Q: A loop proline marks the binding site on this target, a cupin domain-containing protein from Halorubrum.

The target sequence is: MSDTDHAGPVVKRGEDVSYEPVDAAEGLSKGVLVDESDGAPTFAMRRFELAPGAAVPRHTNAVEHEQYVLAGEYVVGIGDEEHAVSAGDALLIPAGVEHWYRNAGDEAGAFICAVPNGDDAIELVE

The starting nanobody is: QVQLQESGGGVVGPGGSLRLACAFSGRTSDITYLAWFRQTPGEERDFVAAINAYSDGTSYGDFVEGRFTITRDNAKNTVNLQMNFLKPEDTADYYCAAIVRRNFFRFETYWGQGTQVTVSS

Structure prediction before any mutation:
């Protein structure tokens, strides 16, 4: 019997992470690394993959996202600016700010995303 | 190492259909994505479609406009591209690709030799 309210140590092996498509975004897959169900009380850590040709439409989120690029080269729109990003880059997407992603290259991309616990719903923007 | 071979290309009239197939072999358990690209001489490859090898999640290039469908058949180690309502601008060499995650920081892409699709009026 495990007690998920207990804040004990957790190590998850990368190969055991399940990835699921994100319905609002073709070519984006989400893998939850550690989150509230593991006893993390403040924020969740996720790894996202961007398939070749992935395009995540313009949207906002109620909470901010901190990101670290692991692999690939792709473009992120944040507010009125476009940013080419690559492995090693860090990003802040402030709460409520419109953003989008485009992976136009022939390689996959990946990034770590930290997000506060709470409402992380994707709100599409026309 | 992953080896890929495309088939199913050919000549078709506008509005016609073709089904491309890609057989893959080698170290296939490491494949994360299977994809189709296309290229005309002297231009960069254009993304056509991709499918996630584990989740079956798909993505398509904007020019596809719902006309193409990517599917995979694990029993036959194939990935297929059903192409409907073909237009002359779809004329290109079509390449199958397998994207392998080498580690959580690096992907590697293996390419087939291509199959020609010609849409002539």
């Amino acid at each position: 019997m495990s007690d998920t309210d207990h804040a004990g140590p957790v190590v998850k092996r990368g190969e055991d992470v399940s990835y699921e498509p994100v319905d609002a975004a073709e070519g984006l897959s989400k893998g939850v690394l550690v989150d509230e169900s593991d006893g993390a009380p403040t924020f969740a850590m996720r790894r996202f993959e961007l398939a070749p040709g992935a395009a995540v439409p313009r949207h906002t989120n109620a909470v901010e996202h901190e990101q670290y690029v692991l692999a690939g080269e792709y473009v992120v729109g944040i507010g009125d600016e476009e940013h080419a990003v690559s492995a090693g880059d860090a990003l802040l997407i402030p709460a409520g700010v419109e953003h989008w992603y485009r992976n136009a290259g022939d390689e996959a991309g990946a990034f770590i995303c930290a997000v506060p616990n709470g409402d992380d719903a994707i709100e599409l923007v026309e | 190492q992953v080896q890929l071979q495309e088939s199913g290309g050919g000549v078709v009239g506008p509005g016609g259909s073709l089904r491309l197939a890609c057989a893959f072999s080698g170290r296939t358990s490491d494949i994360t994505y299977l994809a189709w690209f296309r290229q005309t001489p002297g231009e960069e490859r254009d993304f056509v479609a991709a499918i996630n090898a584990y989740s079956d999640g798909t993505s398509y290039g904007d020019f596809v406009e719902g006309r193409f469908t990517i599917t995979r058949d694990n029993a036959k180690n194939t990935v297929n591209l059903q192409m409907n309502f073909l237009k002359p601008e779809d004329t290109a060499d079509y390449y199958c690709a397998a994207i392998v995650r080498r580690n959580f920081f690096r992907f590697e892409t293996y390419w087939g030799q291509g199959t020609q699709v010609t849409v002539s009026s």

How do they meet?

A: That proline, target P52, touches binder Y33, F47 and I99, while the binder's CDR3 also reaches target R47, E49 and L70. Numbering is sequential along each chain, not an antibody scheme. Every structure and binding effect here is computed, not measured.

Q: Each step alters the incumbent, the best nanobody so far. What does T32N+S59F do?

A: T32 in CDR1 grazes target E49, and S59 in CDR2 rests on target E26. The pair is predicted to bind more weakly. F59 spreads onto target G27, G53 and A54, but the pose shifts and binder Y33 loses its hydrogen bond to target E49, which may outweigh that gain.

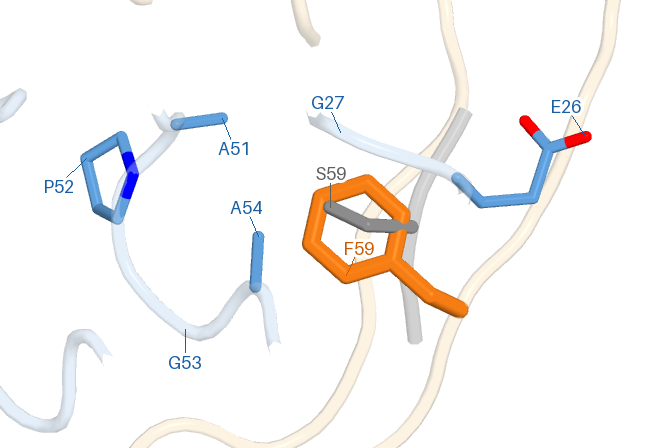
S59F near target E26, G27, G53 and A54, with the old side chain gray, the new orange and target residues blue. In every panel, a dashed line is a polar contact in that particular model; some don't hold up in repeat predictions, and the text doesn't count them.

Q: And I99V+F105R?

A: In CDR3, I99 touches target P52 and F105 covers target L70. The calculation strongly disfavors this and finds no reliable pose. Trimming one hydrophobic contact while putting charge on another may be responsible.

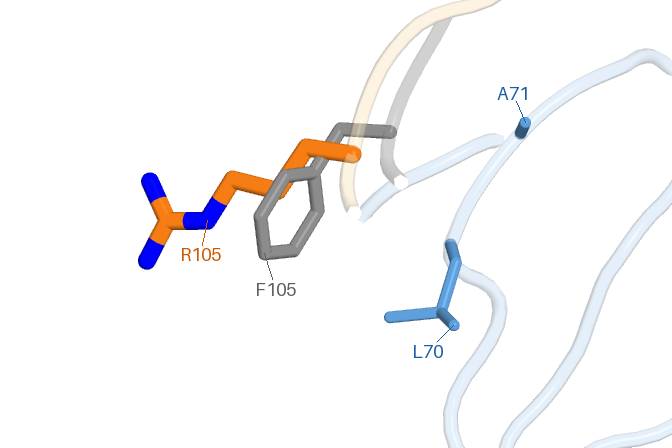
F105R beside target L70 and A71.

Q: What about S55K?

A: S55 in CDR2 only brushes target P21. The variant is predicted to bind more tightly and becomes the incumbent. K55 lies along target E20 and P21, forming a salt bridge with E20, so length and positive charge probably both help. Binder T109 also gains a hydrogen bond to the target D106 backbone.

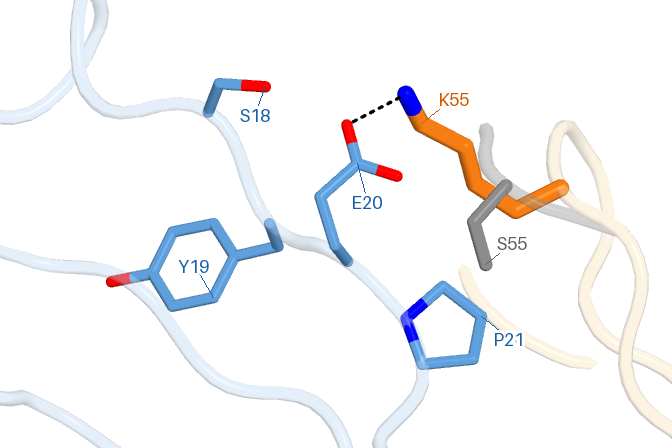
S55K beside target E20 and P21.

Q: How does Y33K+R101K fare?

A: Y33 hydrogen-bonds to target E49 and lies against A51, P52 and A108; binder R101 forms a salt bridge with that same glutamate. This is expected to be a much weaker binder, and its pose is uncertain. Lysines may replace neither the flat ring nor arginine's forked tip adequately.

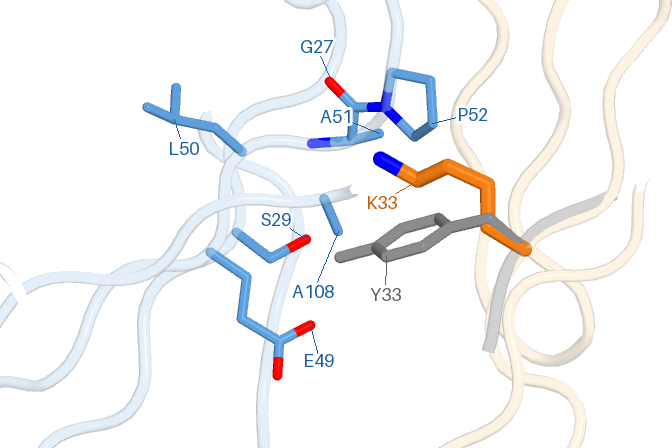
Y33K, laid onto the earlier design's pose, near target E49, A51, P52 and A108.

Q: What follows from D56Y+I99L?

A: D56 in CDR2 skims target P21, and I99 sits on target P52. Predicted binding is far weaker. Y56 remains peripheral, while L99 adds target E107 and A108, and binder T109 loses its hydrogen bond. Leucine's different branching may unsettle CDR3, though neither swap is isolated.

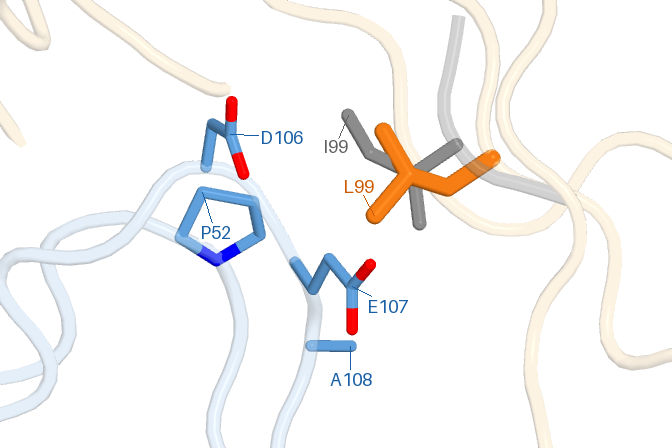
I99L near target P52, E107 and A108.

Q: And K55S+F104L?

A: K55 holds the salt bridge to target E20. F104 in CDR3 touches target G14 and R47, with a backbone hydrogen bond to the latter. The calculation disfavors the pair. L104 keeps R47 but loses G14, and S55 gives up the salt bridge. Undoing the earlier lysine gain is the likeliest cost.

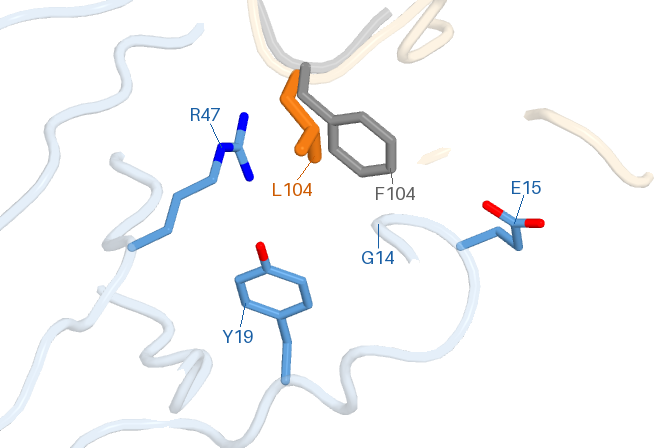
F104L near target G14 and R47.

Q: What does I99S+T109N do?

A: I99 contacts target P52, and T109, also in CDR3, bonds to the target D106 backbone. The variant is predicted to bind much more weakly. S99 makes no lasting contact and N109 merely grazes target E107, suggesting that two supports are gone without replacement.

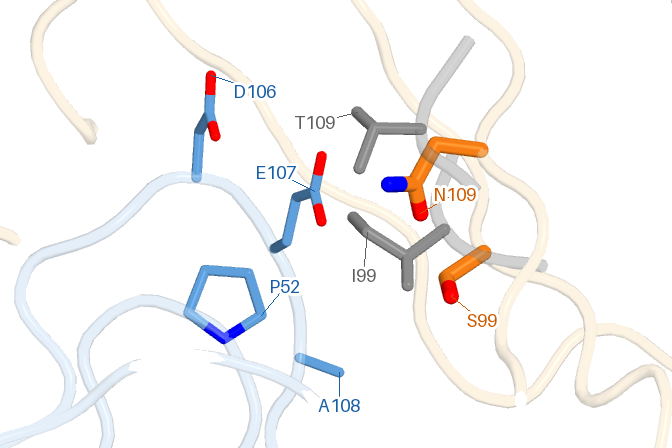
I99S+T109N near target P52, D106 and E107.

Q: How about Y33V+F105A?

A: Y33 spans target E49, A51, P52 and A108, while F105 covers target L70. The calculation heavily disfavors the change. V33 retains only A51, and A105 scarcely reaches the target. New hydrogen bonds from CDR2 apparently cannot compensate for two missing rings.

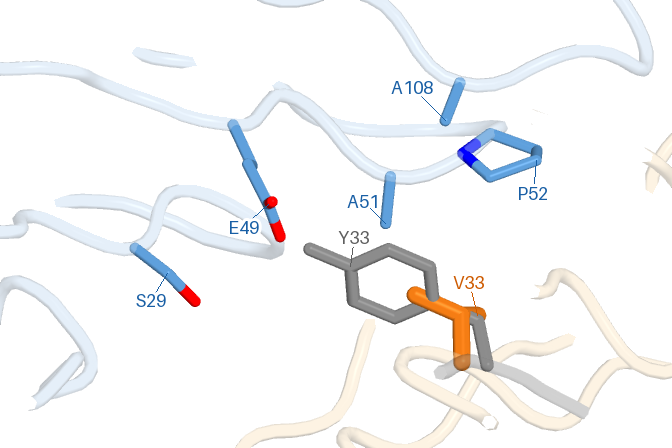
Y33V near target E49, A51, P52 and A108.

Q: And F104I+F107Y?

A: F104 meets target G14 and R47; F107 in CDR3 nestles against target E49, A71, A108 and G109. A far weaker binder is expected. I104 loses G14, while Y107 gains hydrogen bonds to target R47 and E49. These contacts don't explain so large a drop, although burying a hydroxyl can cost more than its bonds repay.

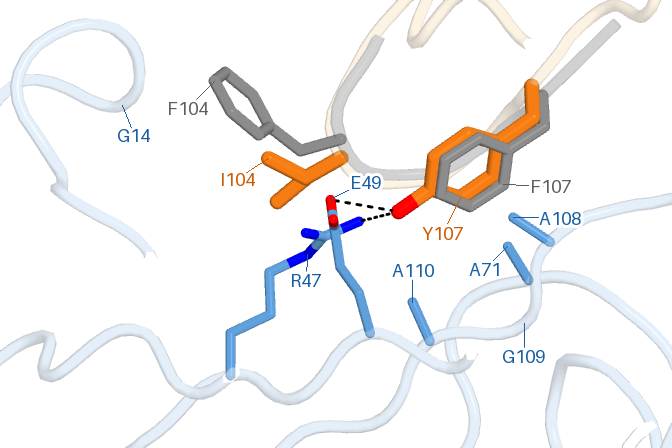
F104I+F107Y near target G14, R47, E49 and A71.

Q: What happens with Y33F+S59N?

A: Y33 hydrogen-bonds to target E49, and S59 touches only target E26. The calculation favors the pair, and both join K55 in the incumbent. F33 loses that bond but lies along target E49 through P52 and against A108. N59 adds target G27 and a hydrogen bond to the P52 backbone, and binder N52 bonds to target S29. A better-seated ring, the new bonds or both could account for it.

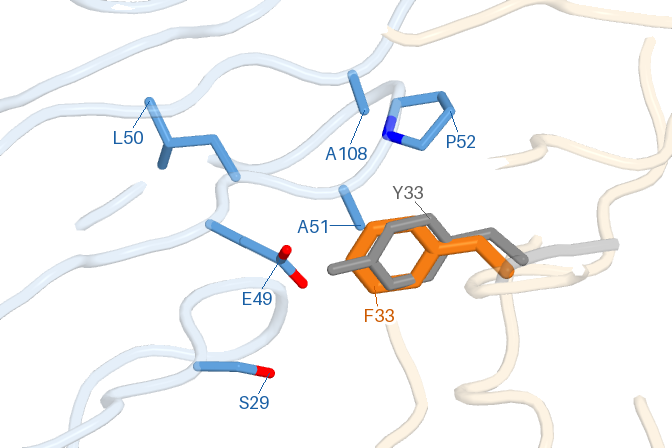
Y33F near target E49, L50, A51, P52 and A108.

Q: What about F33Y+N59F?

A: F33 lines the target stretch ending at P52, whose backbone binder N59 holds. This variant is predicted to bind far more weakly. Y33 bonds to target S29 but keeps only A51 of the former contacts. F59 covers more surface without the backbone bond. Both steps introducing F59 reduce binder residue 33's contacts, hinting that the rings compete for room.

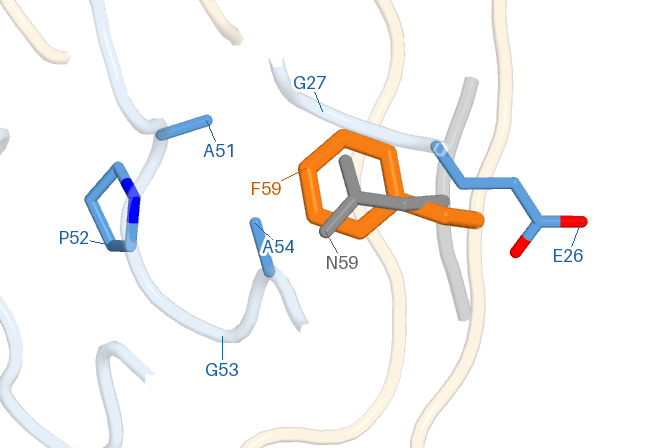
N59F near target E26, G27, A51 and P52.

Q: And G57L+N59G?

A: G57 in CDR2 hardly reaches target P21, while N59 engages target E26, G27 and P52. The pair is strongly disfavored by the calculation. L57 now rests on P21, but G59 loses the hydrogen bond and binder K55 loses packing against target E20. Removing asparagine's amide is a plausible cause, though leucine may also strain the loop.

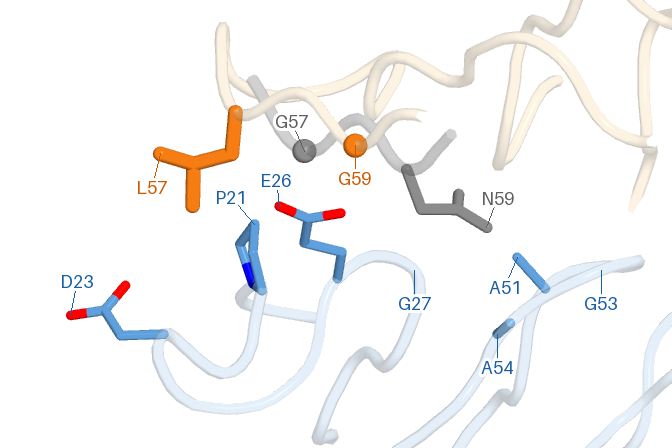
G57L+N59G near target P21, E26 and G27.

Q: How does R101W+F105Y fare?

A: R101 pairs with target E49 despite the like charge of target R47 nearby, and F105 sits on target L70. The result is expected to be a much weaker binder, with no dependable pose. Tryptophan cannot form the salt bridge, and a hydroxyl may suit the leucine patch poorly.

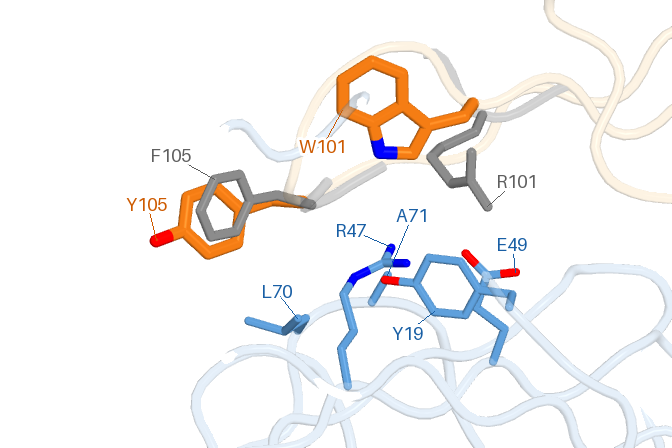
R101W+F105Y near target R47, E49 and L70.

Q: What of T58I+F104N?

A: T58 in CDR2 brushes target E26 and G27, and F104 touches target G14 and R47. Predicted binding is about the same, so the incumbent stays. I58 remains marginal, and N104 keeps the backbone bond to R47. That bond survives every replacement here, and the ring appears dispensable.

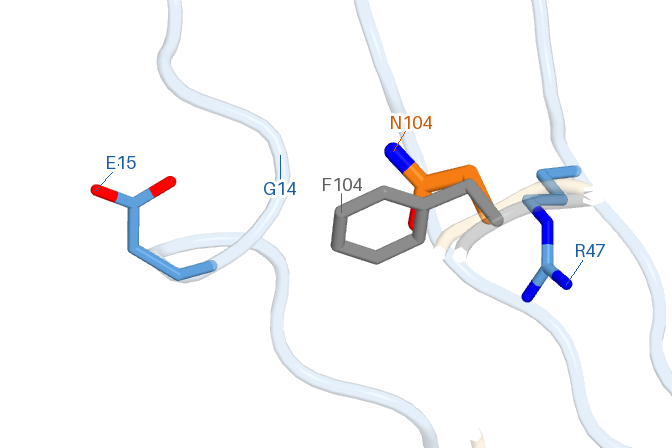
F104N near target G14, E15 and R47.

Q: And T32V+N52M?

A: T32 grazes target E49, and N52 in CDR2 hydrogen-bonds to target S29. The pair is predicted to bind more tightly and is kept. V32 still makes little contact, whereas M52 trades the hydrogen bond for packing against target Y19, P21 and S29. Methionine's flexible, nonpolar reach is the likelier contributor, but the swaps are not separated.

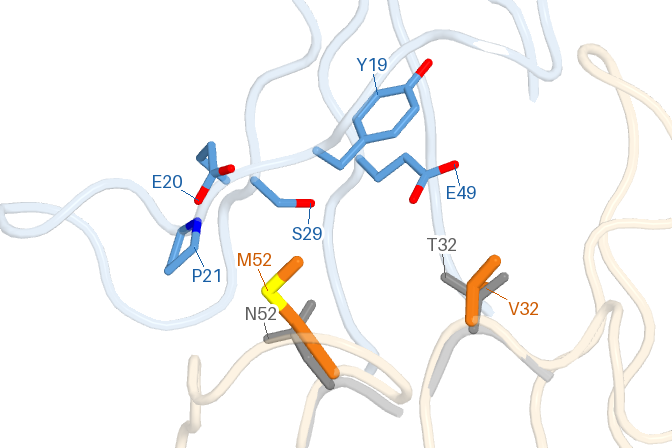
T32V+N52M near target Y19, P21, S29 and E49.

Q: Which design comes out best?

A: The one carrying T32V+Y33F+N52M+S55K+S59N, which has a confidently modelled interface and is expected to be a far stronger binder than the start.

Its sequence is: QVQLQESGGGVVGPGGSLRLACAFSGRTSDIVFLAWFRQTPGEERDFVAAIMAYKDGTNYGDFVEGRFTITRDNAKNTVNLQMNFLKPEDTADYYCAAIVRRNFFRFETYWGQGTQVTVSS

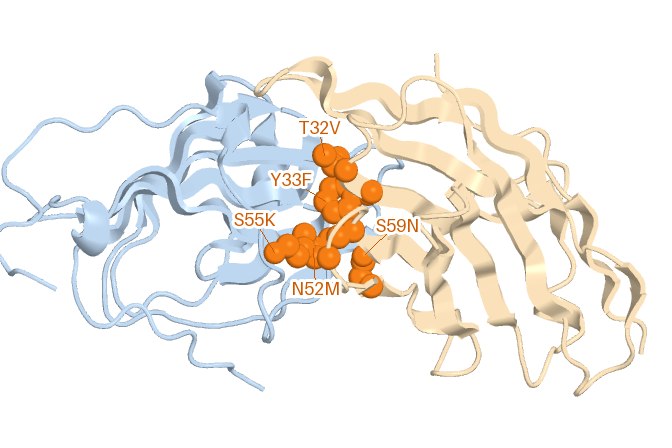
The final complex, with the target pale blue, the binder pale orange and side chains differing from the start as orange spheres.

Q: What does this target want from a binder?

A: The predictions favor nonpolar packing around target P52, from binder F33, F47 and I99, with binder F105 on target L70 and binder F107 against target A71 and A108. Positive side chains meet the acidic surface: binder K55, R101 and R45 pair with target E20, E49 and D106, respectively. Binder N59 and T109 supply compact polar groups for the target's backbone, and binder M52 offers a flexible hydrophobic chain to target Y19 and P21.

They disfavor designs that remove the rings at binder 33 or 105, replace binder I99 or R101, put phenylalanine or glycine at binder 59, or add hydroxyls to binder F105 or F107. Those warnings all come from paired swaps, so blame for any single position remains an inference.